An aspartate in a strand sits at the center of this binding site, on Cytoplasmic protein YdiZ from Erwinia. Beside it in sequence runs a short stretch of strand that also carries a glutamate, and a second glutamate waits on a nearby helix, so the surface offered to a binder is distinctly acidic. The binder is a nanobody, a single antibody domain that reaches its target through three loops, CDR1, CDR2 and CDR3. All structures described here, and all gains and losses, are computed estimates, not measurements.

Target sequence: MSNDAIKQYVVTFHYQEKGLSDLLELASTLTGGGFTTSLKDANGHPHELGSNRFGFISALPAEQVYQLARGLGDKALESLPDVDVEIWPLSHD
Starting binder sequence: EVQLQASGGGLVQAGGSLRLSCAASGRTSTIFKMAWFRQAPGKEREFVTAIVMSDGSTSYTDSVKGRFTISRDNAKNTVYLEMNSLKPEDTAVYYCATPAPGVVTLRPDESFFGYWGQGTQVTVSS

Predicted complex (target, then binder):
């Protein structure tokens, strides 16, 4: 198993929204932590990921990306969100 | 690649018990969690239970809470499903599954699961 390969992750957050400040704080915290709002498809074209989805380009294993995203989400939302980590491009949706 | 082999199904009377096993082989160090799904005749496959391999945390669908217990044996790369107080509505083919490579999620959606066992039949007679 190659752990050195750079991967493009999509991280999706699921939480109960309490107000508009949650969306803004989540985006600010995640982008401040090195996450992005778009990723490139196989042809190199950028795609906006949408609300509560962020990209992360890294050689880290998926479980470490998961823990990082949960920690940042917890900080931003002051509660622990559900987080999904997948490899871009998504095989579903 | 991961290969999954589910076993332990059979015919039991209502109120009875069964223990299912799911043995994993191949690149088992990549398994984040293992889950059981079931599919009754004429119905969609549904989530039953899962266990996170690293810390042992578990989740259960509401209809089986208190009756089913998932456990793991990391030395054997095997998970078990202890099924007690079985009801006719538990009749189904039970499948074990693991997420696709690079997927980490606690949500039970089957779309996250890329490796599936062949299943084992559980039949509960009234």

Numbering is sequential along each chain. The central aspartate is the target's D84, its strand neighbor is E86, and the helix supplies E63 along with A62 and Y66. In the starting design, CDR3 does most of the work. The binder's T105 hydrogen-bonds to D84, R107 forms a salt bridge with D84 and a hydrogen bond to H14, and F112 lies against D84 and E86. V104 rests on the helix while its backbone pairs with that of V85, and V103 touches E86. From CDR1, F32 covers E63. Each trial applies its edit to the template, the best design so far.

## Trial 1: F112Y

In the F112Y variant, the binder's predicted hold on the target is weaker. F112 is a CDR3 residue whose ring packs against the target's D84 and E86. Tyrosine keeps the ring and adds a hydroxyl, but the model cannot place Y112 with confidence. A hydroxyl is no obvious mismatch for two acids, so the contacts leave the loss unexplained. F112 stays in the template.

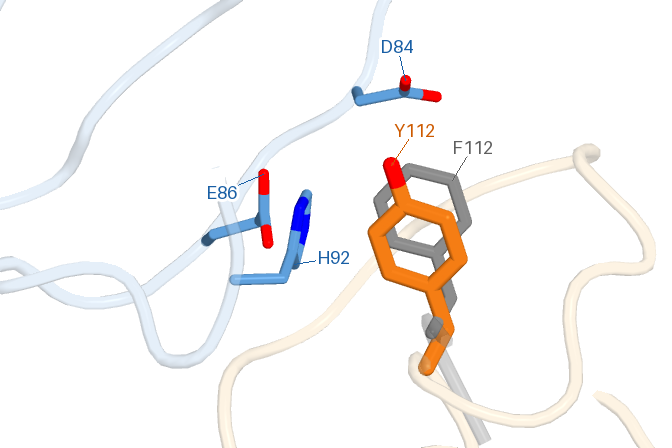
F112Y beside the target's D84, E86 and H92, with the old side chain gray, the new one orange and the target's residues blue. Each close-up shows one of several predicted models, with close polar atoms joined by dashes; some don't hold up in repeat predictions, and the text doesn't count them.

## Trial 2: S54R

If S54R is engineered into this binder, the target will find it a tighter partner, according to the prediction. S54, in CDR2, makes only slight contact with the target's E63. R54 forms a salt bridge with that glutamate, and in CDR3 the binder's R107 now also packs against D84. The likely reason is charge: a positive side chain replaces a small neutral one facing an acid. S54R enters the template.

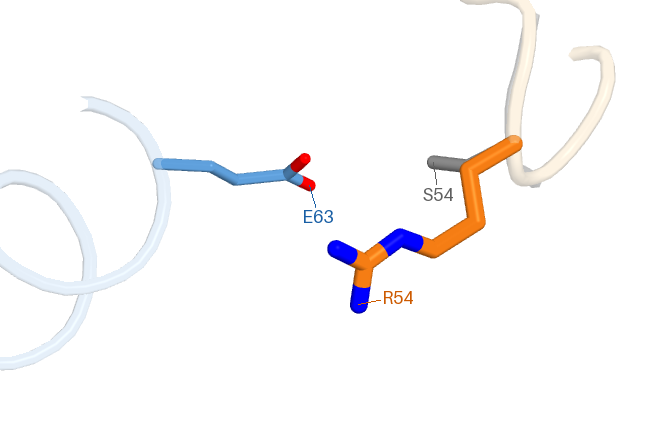
S54R and the target's E63.

## Trial 3: G102P/T105S/F112L

Carrying G102P/T105S/F112L, the binder is probably a much weaker binder than the template. All three positions lie in CDR3. G102 lightly touches the target's Y9, A62, V85, E86 and I87; T105 hydrogen-bonds to D84; F112 packs on D84 and E86. No new contact can be read reliably. Leucine gives up the aromatic ring and proline stiffens the backbone, either of which may hurt, but the trial cannot separate them. The template is unchanged.

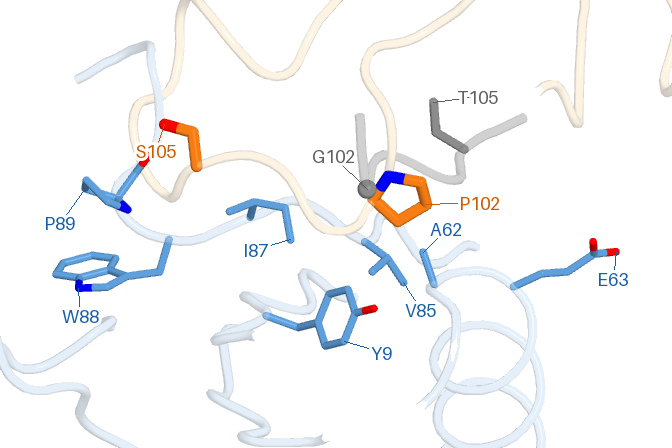
G102P and T105S laid onto the earlier design's pose, near the target's Y9, A62, E63, V85, I87, W88 and P89.

## Trial 4: S57R/D109R/F112K

It seems that S57R/D109R/F112K, when placed in the template, is highly unfavorable to predicted binding. S57 in CDR2 and D109 in CDR3 have no steady contact with the target, while F112 covers D84 and E86. The modelled pose is too uncertain to show where the three new positive charges go. Lysine could attract the acids but lacks the aromatic surface of phenylalanine, which may matter here. None of the edits is kept.

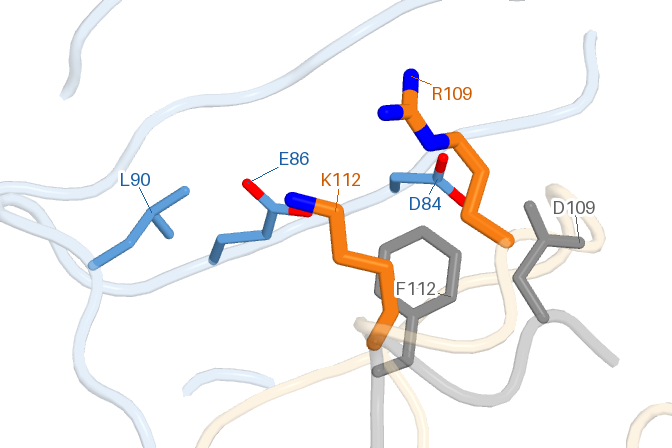
F112K and D109R near the target's D84, E86 and L90.

## Trial 5: F112Y

F112Y on the target, now with R54 in the binder: probable impairment, and a large one. The same CDR3 ring is changed as in Trial 1, over the same two acids, D84 and E86. Again the tyrosine has no dependable placement. The salt bridge from R54 to E63 evidently does not make this edit tolerable, and the contacts do not say why. F112 remains.

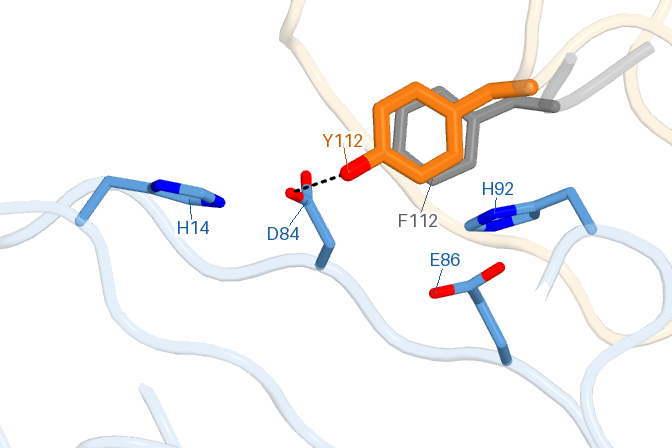
F112Y in the S54R template, with the target's H14, D84, E86 and H92.

## Trial 6: F32Y

In the F32Y variant, the binder's predicted hold on the target is far weaker. F32, in CDR1, packs against the target's E63, the same glutamate that R54 engages. Tyrosine differs only by a hydroxyl, yet the model settles on no trustworthy contact for it. Added polarity may be unwelcome at this spot, though the old contact alone does not establish that. The template keeps F32.

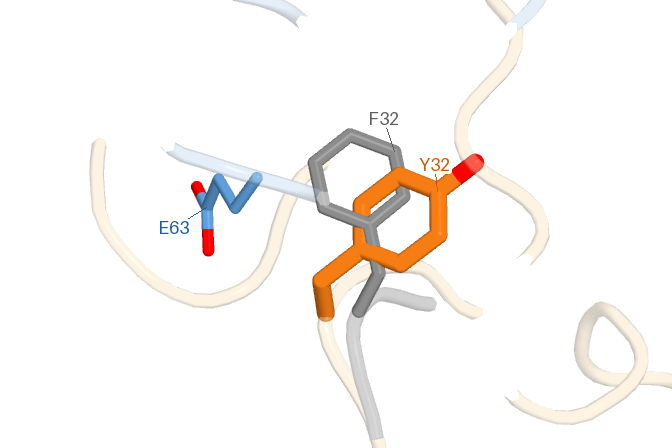
F32Y and the target's E63.

## Trial 7: G102T

If G102T is engineered into this binder, the target will find it a much looser partner, the model predicts. G102 sits in CDR3 and lightly brushes the target's Y9, A62, V85, E86 and I87. Glycine has no side chain; threonine brings a branched one into the midst of these residues. Crowding is a reasonable inference, although the new contacts cannot be resolved. G102 is retained.

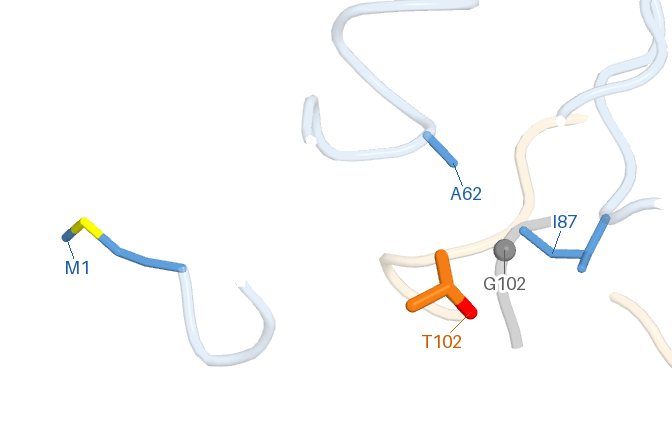
G102T near the target's M1, A62 and I87.

## Trial 8: G102D

Carrying G102D, the binder is probably a much weaker binder than the template. This is the same CDR3 glycine, lightly touching the same five target residues. Aspartate adds bulk where there was none, and also a negative charge close to the target's E86. Either could contribute to the loss, but the predicted pose is too unsure to show which. The edit is dropped.

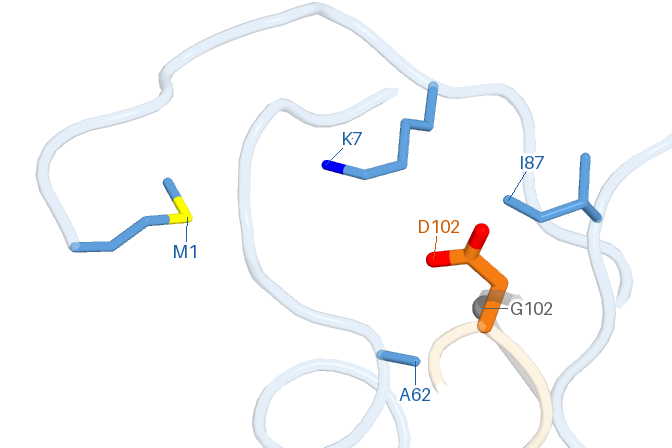
G102D near the target's M1, K7, A62 and I87.

## Trial 9: M53R/D109R/F112K

It seems that M53R/D109R/F112K, when placed in the template, is highly unfavorable to predicted binding. M53 in CDR2 and D109 in CDR3 have no lasting contact with the target; F112 packs on D84 and E86. As in Trial 4, lysine trades an aromatic ring for charge, and the contacts of the new side chains stay undefined. Loss of the ring is a plausible part of the cause, but the companion edits may share it. The template stands.

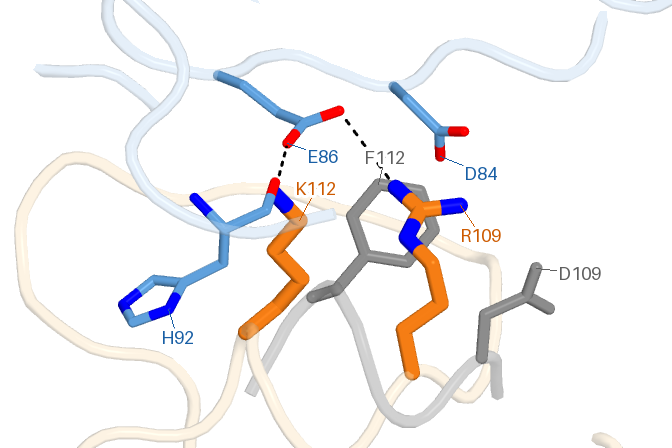
F112K and D109R near the target's D84, E86 and H92.

## Trial 10: T105M/S111T/F112W

T105M/S111T/F112W on the target: probable impairment, and a severe one. All three residues are in CDR3. T105 hydrogen-bonds to the target's D84, S111 packs on H92, and F112 packs on D84 and E86. Methionine's side chain cannot replace the hydrogen bond of threonine's hydroxyl, which may account for some of the loss. Tryptophan is also larger than phenylalanine, and with no reliable pose the shares cannot be divided. Nothing is carried forward.

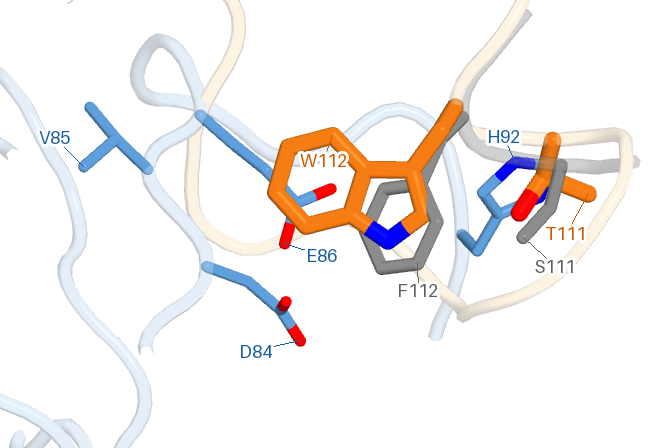
F112W and S111T laid onto the earlier design's pose, near the target's D84, V85, E86 and H92.

## Trial 11: L106I

In the L106I variant, the binder's predicted hold on the target is far weaker. L106, in CDR3, only grazes the target's Y66. Isoleucine has the same size and greasiness, but branches closer to the backbone. That change of shape may disturb the loop between T105 and R107, both of which engage D84; the slight contact with Y66 hardly explains so large a drop. L106 stays.

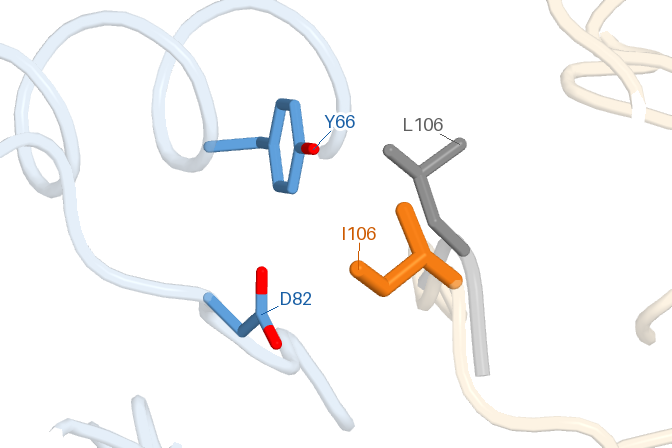
L106I near the target's Y66 and D82.

## Trial 12: S111Q

If S111Q is engineered into this binder, the target will find it an essentially unchanged partner, by the model's estimate. S111, near the end of CDR3, packs against the target's H92. Q111 does the same. Glutamine is longer but still polar and uncharged, which probably explains why the exchange costs little and gains little. With no advantage predicted, the template keeps serine.

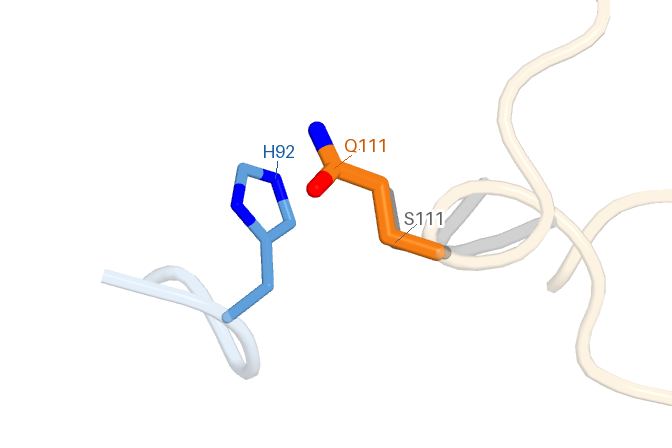
S111Q and the target's H92.

## Trial 13: S111A

Carrying S111A, the binder is probably a much weaker binder than the template. The same CDR3 serine, packed on the target's H92, loses its hydroxyl and becomes a small greasy residue. The model offers no firm position for A111. Set beside the neutral glutamine, this suggests that polarity matters here, though one lost hydroxyl seems a modest cause for a large effect. S111 is retained.

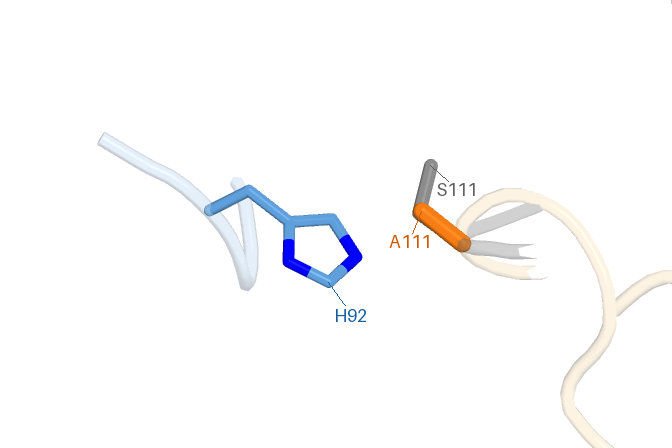
S111A laid onto the earlier design's pose, with the target's H92.

## Trial 14: L106P

It seems that L106P, when placed in the template, is highly unfavorable to predicted binding. L106 lies in CDR3 and makes only marginal contact with the target's Y66. Proline restricts the backbone, so the likeliest harm is to the shape of the loop that presents T105 and R107 to D84. The new contacts are not defined well enough to confirm this. The template does not change.

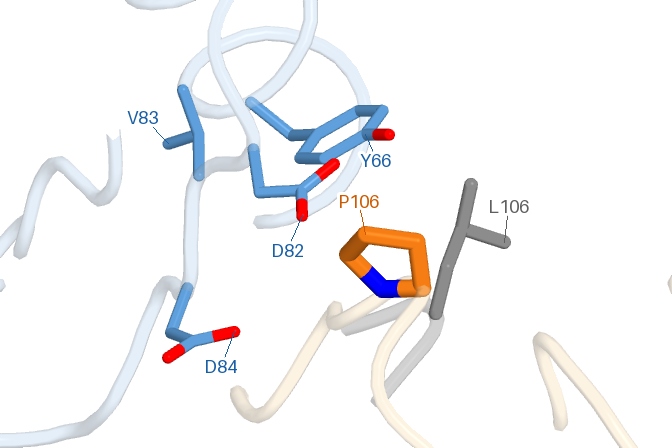
L106P near the target's Y66, D82, V83 and D84.

## Trial 15: F112N

F112N on the target: probable impairment, again a large one. The edit removes the CDR3 ring that lies over the target's D84 and E86 and leaves a small polar amide. Asparagine could hydrogen-bond in principle, but no such contact can be read with confidence. Losing the aromatic surface is the simplest inference. F112 keeps its place.

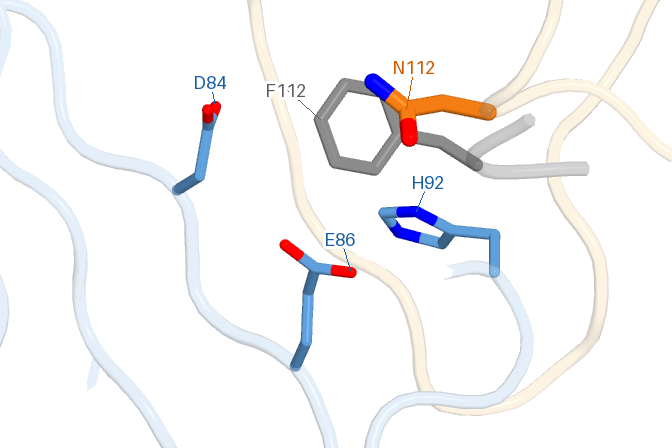
F112N near the target's D84, E86 and H92.

## Trial 16: G102Y

In the G102Y variant, the binder's predicted hold on the target is far weaker. G102 in CDR3 sits lightly among the target's Y9, A62, V85, E86 and I87. Tyrosine is the bulkiest side chain tried here on its own, and it has no dependable pose. As with threonine and aspartate, lack of room is the likely reason. The glycine stays.

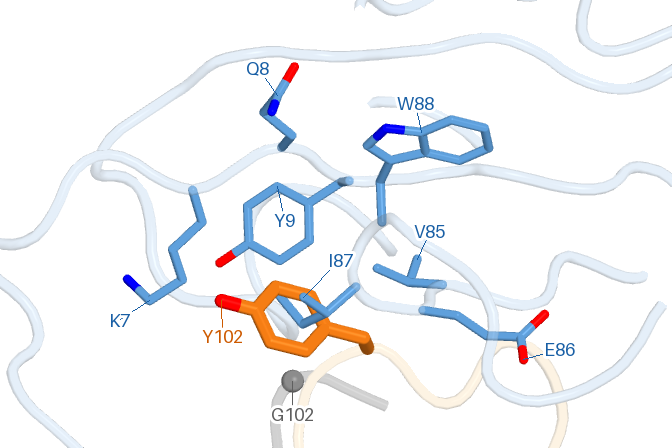
G102Y laid onto the earlier design's pose, near the target's K7, Q8, Y9, V85, E86, I87 and W88.

## Trial 17: T30S/K33M/D109R

If T30S/K33M/D109R is engineered into this binder, the target will find it a much looser partner, the prediction indicates. T30 and K33 are in CDR1 and D109 is in CDR3; none has a steady contact with the target. The replacements are not confidently placed either. With no contact to lose, the interface does not explain the result, and no single edit can be blamed. All three are set aside.

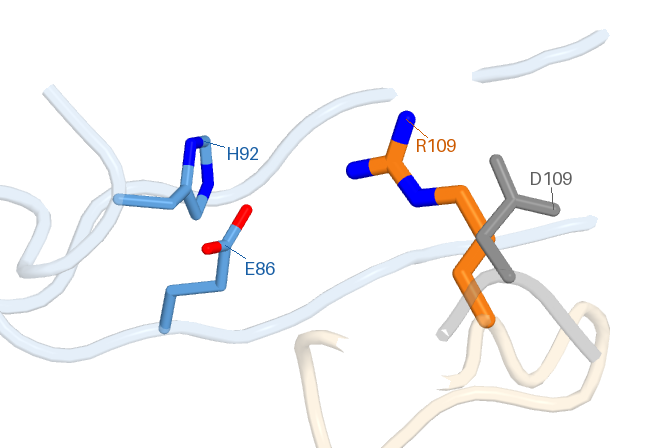
D109R near the target's E86 and H92.

## Trial 18: P101D/G102R/T105Y

Carrying P101D/G102R/T105Y, the binder is probably a much weaker binder than the template. In CDR3, P101 grazes the target's I87, G102 brushes several residues around it, and T105 hydrogen-bonds to D84. The combination places a charge beside greasy I87 and a long side chain at the glycine. Both are plausible faults, but they cannot be told apart, and the resulting contacts are unclear. The template is untouched.

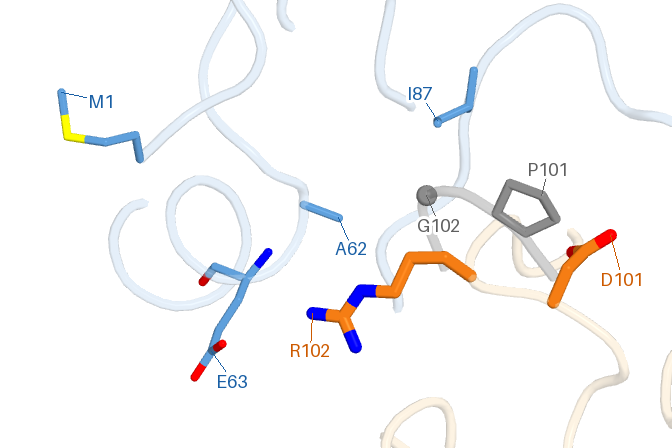
G102R and P101D near the target's M1, A62, E63 and I87.

## Trial 19: K33M/P99L/F112Y

It seems that K33M/P99L/F112Y, when placed in the template, is highly favorable to predicted binding. K33 in CDR1 and P99 in CDR3 have no steady target contact, and neither do M33 and L99. F112, which packed on D84 and E86, becomes a tyrosine that hydrogen-bonds to D84 and still packs on E86. The binder's F32 gains contact with Y66, while V103 gives up E86. Since F112Y fails alone in Trials 1 and 5, its companions probably help, perhaps by supporting the loops from within; which one matters is not known. All three edits enter the template.

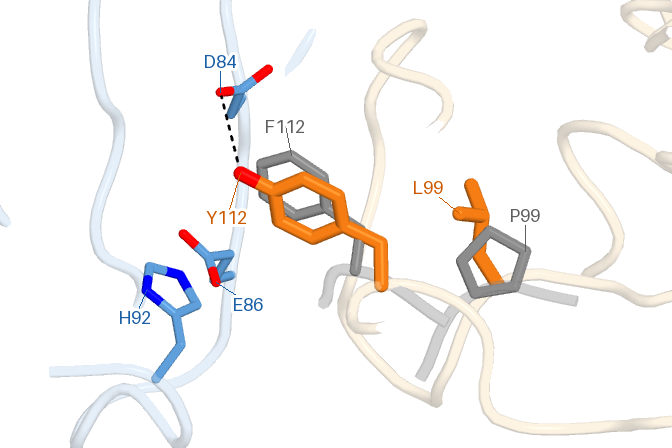
F112Y and P99L near the target's D84, E86 and H92.

## The final design

The best design overall is the one from Trial 19, which carries K33M, S54R, P99L and F112Y. It is predicted to be a far stronger binder than the starting design, and its modelled interface is held with moderate confidence.

Final binder sequence: EVQLQASGGGLVQAGGSLRLSCAASGRTSTIFMMAWFRQAPGKEREFVTAIVMRDGSTSYTDSVKGRFTISRDNAKNTVYLEMNSLKPEDTAVYYCATLAPGVVTLRPDESYFGYWGQGTQVTVSS

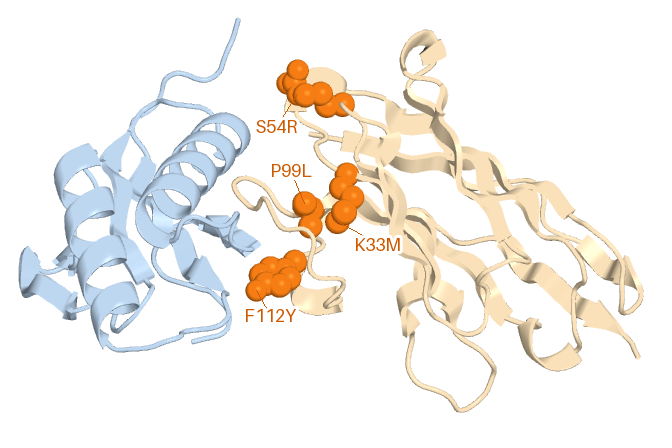
The whole final complex, with the target pale blue, the binder pale orange, and the side chains that differ from the start as orange spheres.

## What this target wants from a binder

The predictions favor a binder that answers the target's acids. Position 54 wants a positive side chain: arginine reaches E63, and this is the one gain that a single edit isolates. R107 plays a similar part at D84 and also bonds to H14; it is never varied, so its value is inferred from its contacts alone. T105 supplies a hydrogen bond to D84, and every design that replaces it does worse, though always alongside other edits.

Position 112 wants an aromatic ring over D84 and E86. Asparagine fails there alone, and leucine and lysine fail in company. Being aromatic is not enough, since tryptophan fails in a combination and tyrosine succeeds only with K33M and P99L. Residues that never touch the target can therefore still decide whether a contact residue works.

Position 102 is best left as glycine, as every side chain tried there, alone or combined, is predicted to be costly. L106 tolerates neither isoleucine nor proline, which points to the loop's shape more than to its faint touch on Y66. F32 should stay phenylalanine, against E63 and Y66. At 111, facing H92, serine or glutamine serves and alanine does not. V104, untested, joins the helix and pairs with the backbone of V85, so it is sensible to preserve.

Positive charge is not a cure-all, either: all three designs with D109R are predicted to be much worse, although other edits are always present. The predictions favor charge aimed at a particular acid, an aromatic ring with the right support, and a CDR3 loop left free of added bulk at its glycine.